User: The target is a MaoC-like domain-containing protein: MPIPDDFEQESLYAPSQWYVHDVLEIDRDGDRVVALIDTNRIGELVEAQRPWPGHEPHLPGAVAIQVTGTLGNLHALYVLGLKASEGWVGYGTHVRDARFRKMGRIGPPIHATLTATRKRQMQGVWFVNYRFVFEQDGEPVYESEQTAAWRRHPGAAS
The starting design is a nanobody: QVQLQESGGGLVQAGGSLRLSCAASGITVSTNILAWYRQTPGKQRERIAIIRLSGKINYVDSVKGRFTISRDDAKNTMYLQMNSLIPEDTAVYYCNLVKPSEFSPSEFWGRGTQVTVSS

Predicted starting complex, target first:
């Protein structure tokens, strides 16, 4: 399935900054999102990499972090039902245990998995803990534990 | 130990048909995301067909209407039926299985099988 049709209407970033090119699964019962990064369509952040010796084209760390945000947005919208059009926005609060296990290469696809390991609502705010694992050619290239807070700003739609 | 083994490749004349098979061992095809990729020399690997966990199937435009992805859960095998082959279909074809999991490993590849379409 390509990116769901209504994600552009509700996403916190424009499509050029998603860096996710397909959604393979959204599992509401397991709180899991599996997506694909087409490393050949990352664009400027790869194209700007200077070809110094030993500096081969690779997945930028900034893109990996941005993808965790896109996955969090997909989970918030399609699992938690949190729509930006209804005033919901989310912000990362912590990034823990981020590891760049192996350099992500340009060419082979990367499969990126979010699992929400804890979620709770307190005083109208959703607090979510995530685990991220990105793999390329069967090997981990990025993993982290992260948290976010999602808050409703009722002036937008109510 | 998870293993994916492609078969059914070979040389075929334009307009002909081939059926590729990918036998899985150590993992089941029925509970996972299944795909076929292909790669020509000097070009990037392209996903051409996918069966999602929901059972929904997608194809890239260049093969839509000519190729059919399927699976046989009893034989633990996925297939790619390729009809109306053209020389541009010449490539190494790879099967791919993605197991959604919070722990590695979560994706597996076959070694590939060559398909050559002669004019």
How does it sit on the target?

Reply: It has no reliably predicted position. Every structure and effect on binding described here comes from calculation, not experiment. Numbering runs sequentially along each chain, not by an antibody scheme, and the parent is the best design so far.

User: The binder's P105, in CDR3, therefore has no dependable contacts. What is the expected affinity change for P105A?

Reply: A large increase, so this design becomes the parent. A105 rests against target V34, and its backbone hydrogen-bonds to target T113. Alanine supplies the backbone NH and flexibility that proline lacks, which may let the loop settle against that strand.

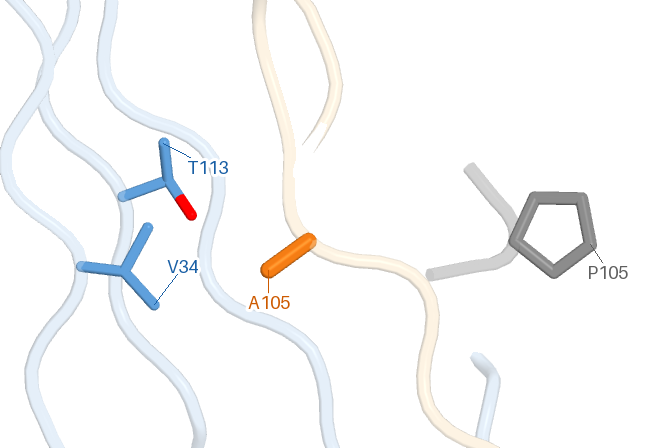
P105A near target V34 and T113, with the old binder laid onto the new pose, the old side chain gray, the new one orange and target residues blue. These views use one predicted model apiece and draw its polar contacts as dashes; the discussion ignores those that don't recur across predictions.

User: Binder F103 lies against target T115 and R131. How does F103A affect the predicted thermodynamic favourability of binding?

Reply: It goes down, so F103 stays. A103 only grazes target T115, R131 and V133. New contacts from binder P100 to target R32 and binder E107 to target E135 apparently cannot make up for the ring's broad packing surface.

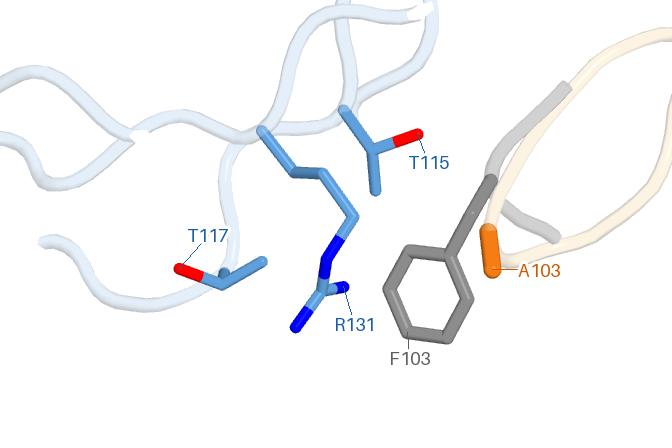
F103A beside target T115, T117 and R131.

User: In CDR2, I50 just brushes target D22 and L24. Is the I50P design predicted to bind more tightly than the parent?

Reply: No, far less tightly, and it is dropped. No dependable pose remains. Since I50 contributes little contact, proline probably harms the binder's own structure by disrupting a strand.

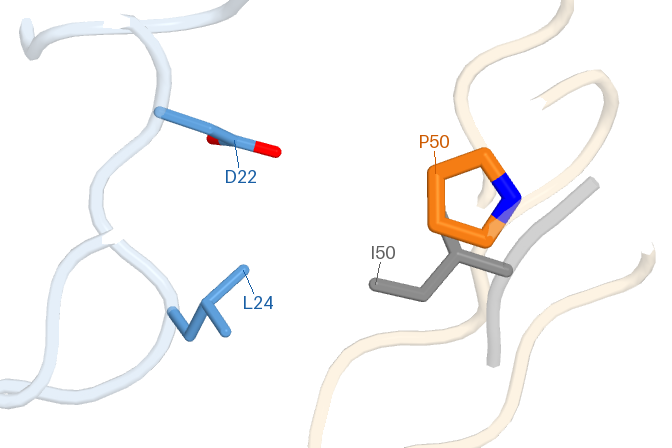
I50P with target D22 and L24.

User: V98 in CDR3 leans on target H111. Is the design expected to be a worse binder than the parent after V98L?

Reply: No, it should bind about the same, and the parent stands. L98 also meets target H111, and the backbone of binder A105 gains a hydrogen bond to target E135. Either aliphatic side chain seems to fit.

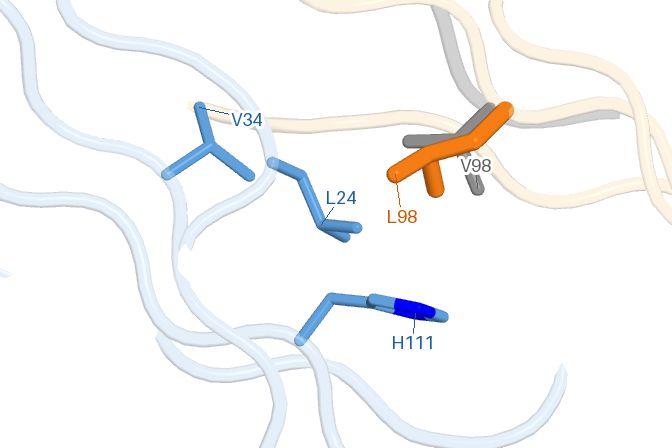
V98L among target L24, V34 and H111.

User: V98L/E102R pairs that replacement with one at binder E102, whose backbone hydrogen-bonds to target T115. Is this design modelled as a stronger or weaker binder than the parent?

Reply: Stronger, and both replacements carry forward. Both positions keep their contacts, and binder A105 again bonds to target E135. Since V98L alone is neutral, the gain points to E102R. The contacts don't explain it, though a positive charge may suit this acidic target.

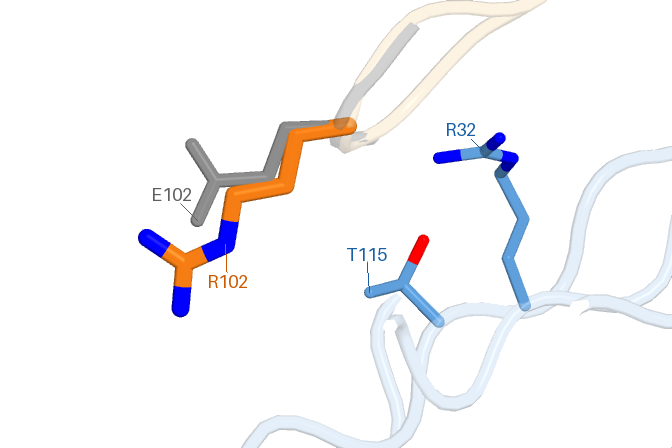
E102R near target R32 and T115.

User: Binder S104 lightly touches target T113, V133 and E135. Does S104D improve predicted binding, or is it a liability?

Reply: It's a severe liability, so S104 stays. The binder can no longer be placed reliably, perhaps because aspartate brings a negative charge too near target E135.

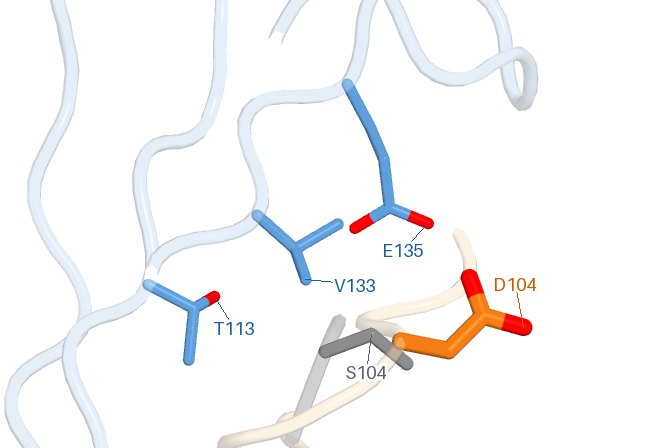
S104D laid onto the earlier design's pose, with target T113, V133 and E135.

User: The backbone of binder S101 hydrogen-bonds to target R32. What affinity change is expected for S101R?

Reply: An increase, making this the parent. R101 keeps the same backbone bond, so the contacts offer no explanation. Longer-range attraction to the target's acidic residues is one possibility.

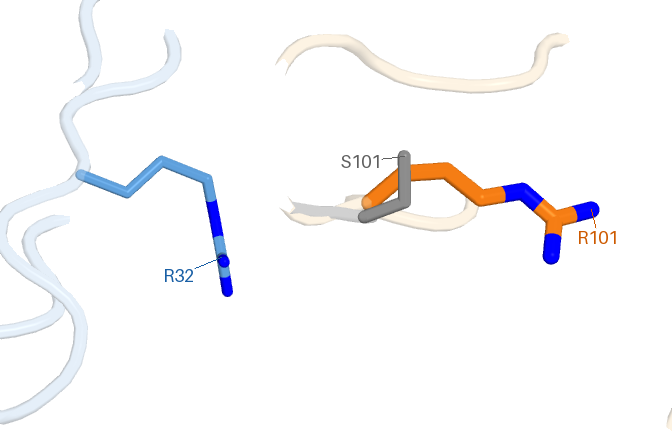
S101R beside target R32.

User: R52 in CDR2 lies against target P2, forms a salt bridge with target D22 and hydrogen-bonds to the backbone of target V23. How does R52I affect the computed favourability of binding?

Reply: It goes down sharply, and R52 stays. I52 meets target M1 instead. Binder K56 gains contact with target M1 and binder F103 with target T117, but binder Y37, Q44 and E107 lose contacts with target P109, N40 and D137, respectively. Isoleucine can make neither of arginine's polar bonds, which likely anchor the pose.

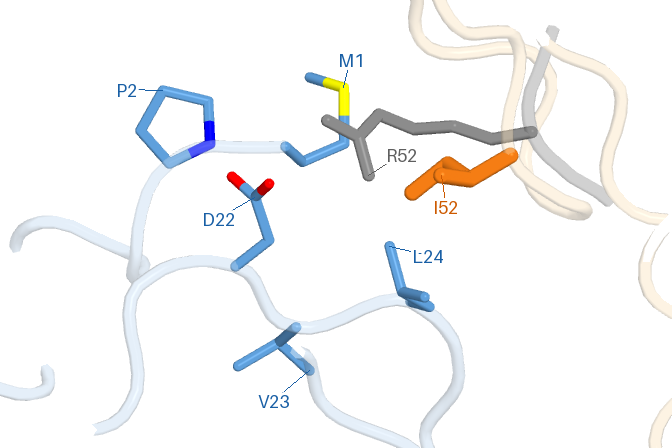
R52I with target M1, P2, D22, V23 and L24.

User: Binder E107 rests on target H111 and hydrogen-bonds to the backbone of target D137, close to that residue's negative charge. Is the E107S design predicted to bind more tightly than the parent?

Reply: Yes, more tightly, and it becomes the parent. S107 hydrogen-bonds to target E135 and the backbone of target G138, while binder A105 loses its bond to target E135. A small, neutral hydroxyl probably relieves the repulsion while still bonding to this acidic patch.

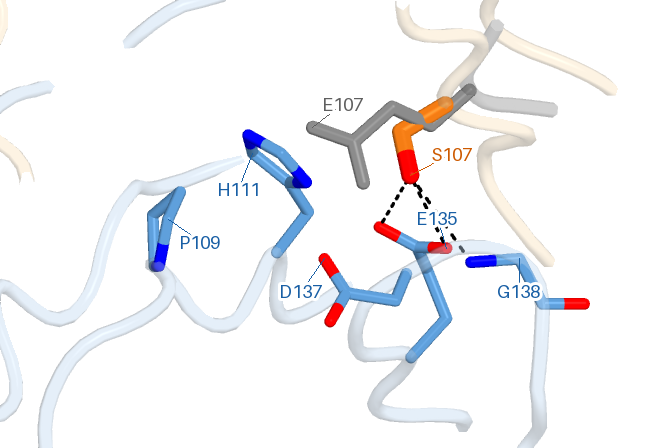
E107S among target P109, H111, E135, D137 and G138.

User: Y59 in CDR2 makes no lasting contact with the target. Is the design expected to bind worse than the parent after Y59I?

Reply: No, about the same, and the parent keeps Y59. I59 has no consistent contact either, which probably explains the indifference.

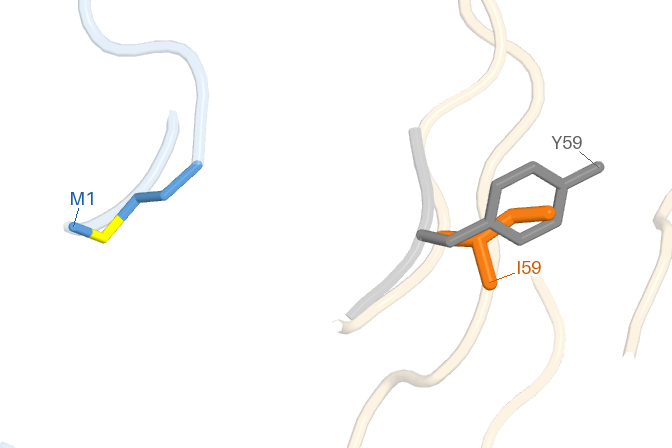
Y59I with target M1.

User: I33 in CDR1 sits against target L24, and binder S107 bonds to target E135 and G138. Is I33K/S107F predicted to be a stronger or weaker binder than the parent?

Reply: Much weaker, with no settled pose, so neither replacement is kept. Lysine may put a charge against a hydrophobic surface, and phenylalanine may crowd a polar site, but this design cannot separate their effects.

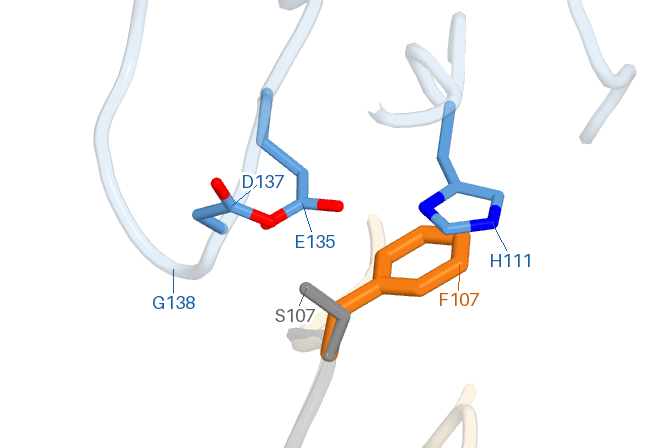
S107F laid onto the earlier design's pose, with target H111, E135, D137 and G138.

User: Binder R52 still holds target D22 and the backbone of target V23. Does R52F improve modelled binding, or is it a liability?

Reply: It's a major liability and is discarded. F52 and binder L98 contact target L24, while binder Y37 reaches target L36 and binder F103 target T117. However, binder S107 loses both hydrogen bonds, and binder R102 loses one that the parent makes to the backbone of target G30. Extra packing seems a poor substitute for these polar links and those of R52.

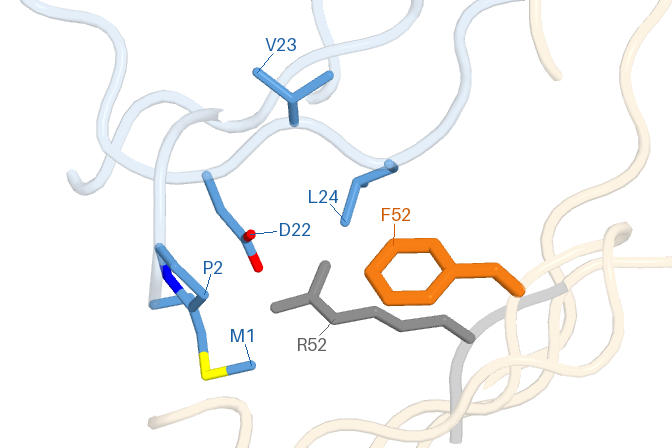
R52F near target M1, P2, D22, V23 and L24.

User: Binder L98 presses against target H111. What is the expected affinity change for L98H?

Reply: A large decrease, so L98 stays. The design has no trustworthy placement. Histidine's rigid, polar ring may fit poorly where valine and leucine both serve.

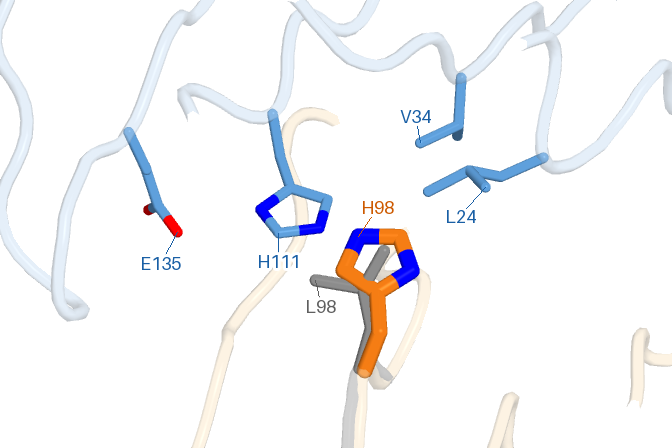
L98H among target L24, V34, H111 and E135.

User: R52T puts a small polar residue where the binder's arginine bonds to target D22 and V23. How is the predicted favourability of binding affected?

Reply: It falls steeply, and the parent is unchanged. T52 merely skims target M1 and L24. Binder Q44 gains a hydrogen bond to target N40 and binder F103 touches target T117, but binder P100, R101 and R102 lose contacts with target E25, R32 and G30, respectively. Polarity alone seems insufficient without arginine's reach and charge.

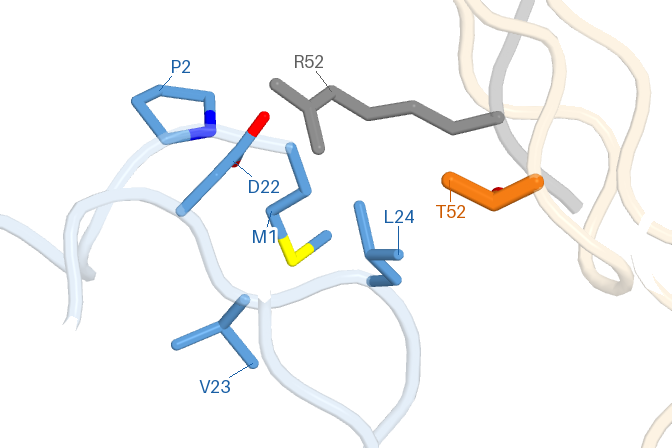
R52T beside target M1, P2, D22, V23 and L24.

User: L98A shortens the binder side chain resting on target H111. Is this design expected to bind more tightly than the parent?

Reply: No, less tightly, so leucine remains. A98 hardly reaches target H111, though binder A105 now lies against it. Binder R102 loses its bond to target G30, and binder S107 its bonds to target E135 and G138. Aliphatic bulk here probably helps position the whole loop.

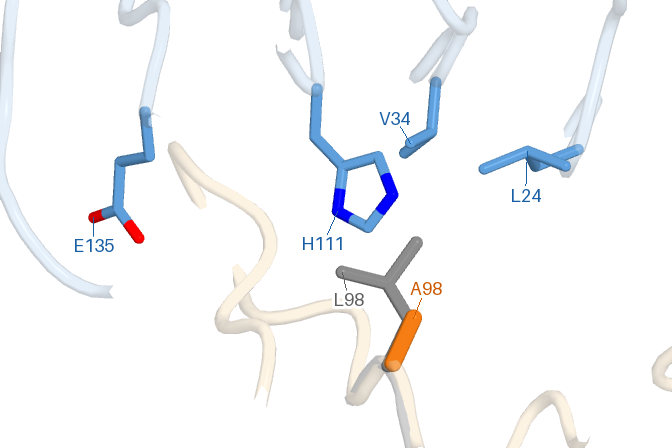
L98A with target L24, V34, H111 and E135.

User: Binder S107 hydrogen-bonds to target E135 and the backbone of target G138. Is the design predicted to be a worse binder than the parent after S107K?

Reply: Yes, far worse, and S107 stays. No clear pose emerges. Although lysine's charge complements the acidic patch, its length may not fit there.

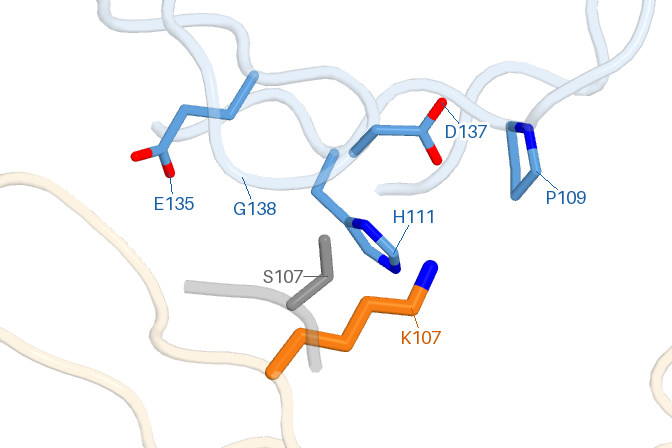
S107K laid onto the earlier design's pose, with target P109, H111, E135, D137 and G138.

User: Binder R101 bonds through its backbone to target R32. Is the R101K design modelled as a stronger or weaker binder than the parent?

Reply: Neither, about on par, so R101 is retained. K101 preserves the backbone bond. With lysine matching arginine and serine behind, a long, positive side chain may be what helps.

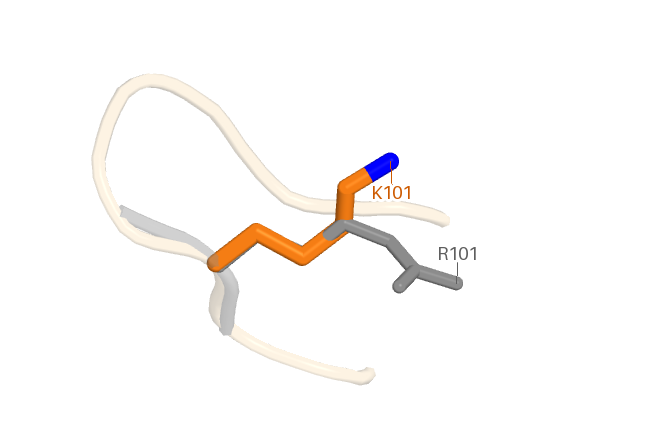
R101K, with no target residue close enough to be drawn.

User: Which design is best overall?

Reply: V98L/S101R/E102R/P105A/E107S, which has a confidently modelled interface and is predicted to bind far better than the start. Its sequence is: QVQLQESGGGLVQAGGSLRLSCAASGITVSTNILAWYRQTPGKQRERIAIIRLSGKINYVDSVKGRFTISRDDAKNTMYLQMNSLIPEDTAVYYCNLLKPRRFSASSFWGRGTQVTVSS

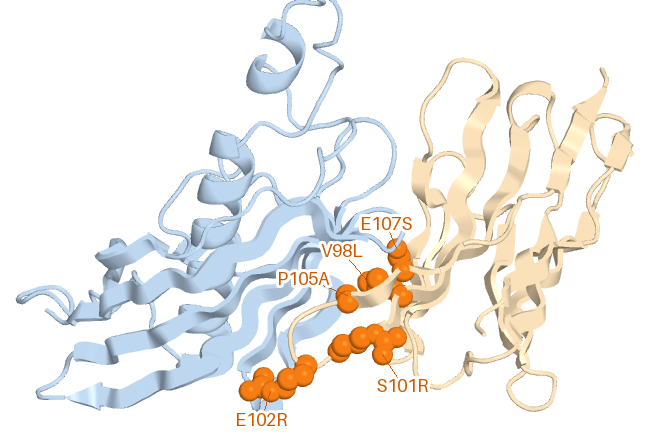
The whole final complex, with the target pale blue, the binder pale orange and side chains that differ from the start as orange spheres.

User: What does this target want from a binder?

Reply: The predictions favor a CDR3 whose backbone bonds to the target's strands, with binder R101, R102 and A105 meeting target R32, T115 and T113, respectively. Within that loop they favor leucine or valine at 98, arginine or lysine at 101, arginine at 102, phenylalanine's ring at 103, alanine at 105, and small, neutral serines at 104 and 107.

Outside it, they favor binder R52 bonding to target D22 and V23. Binder I33, L53 and N58 add packing, framework R45 and R47 form salt bridges with target D137 and D22, and framework Y37, Q44 and W109 meet target loops, though none of these supporting residues is replaced on its own.

In the binder, the predictions argue against proline at 50 or 105, acidic residues at 102, 104 or 107, alanine at 98 or 103, histidine at 98, lysine and possibly other large residues at 107, and giving up the arginine at 52.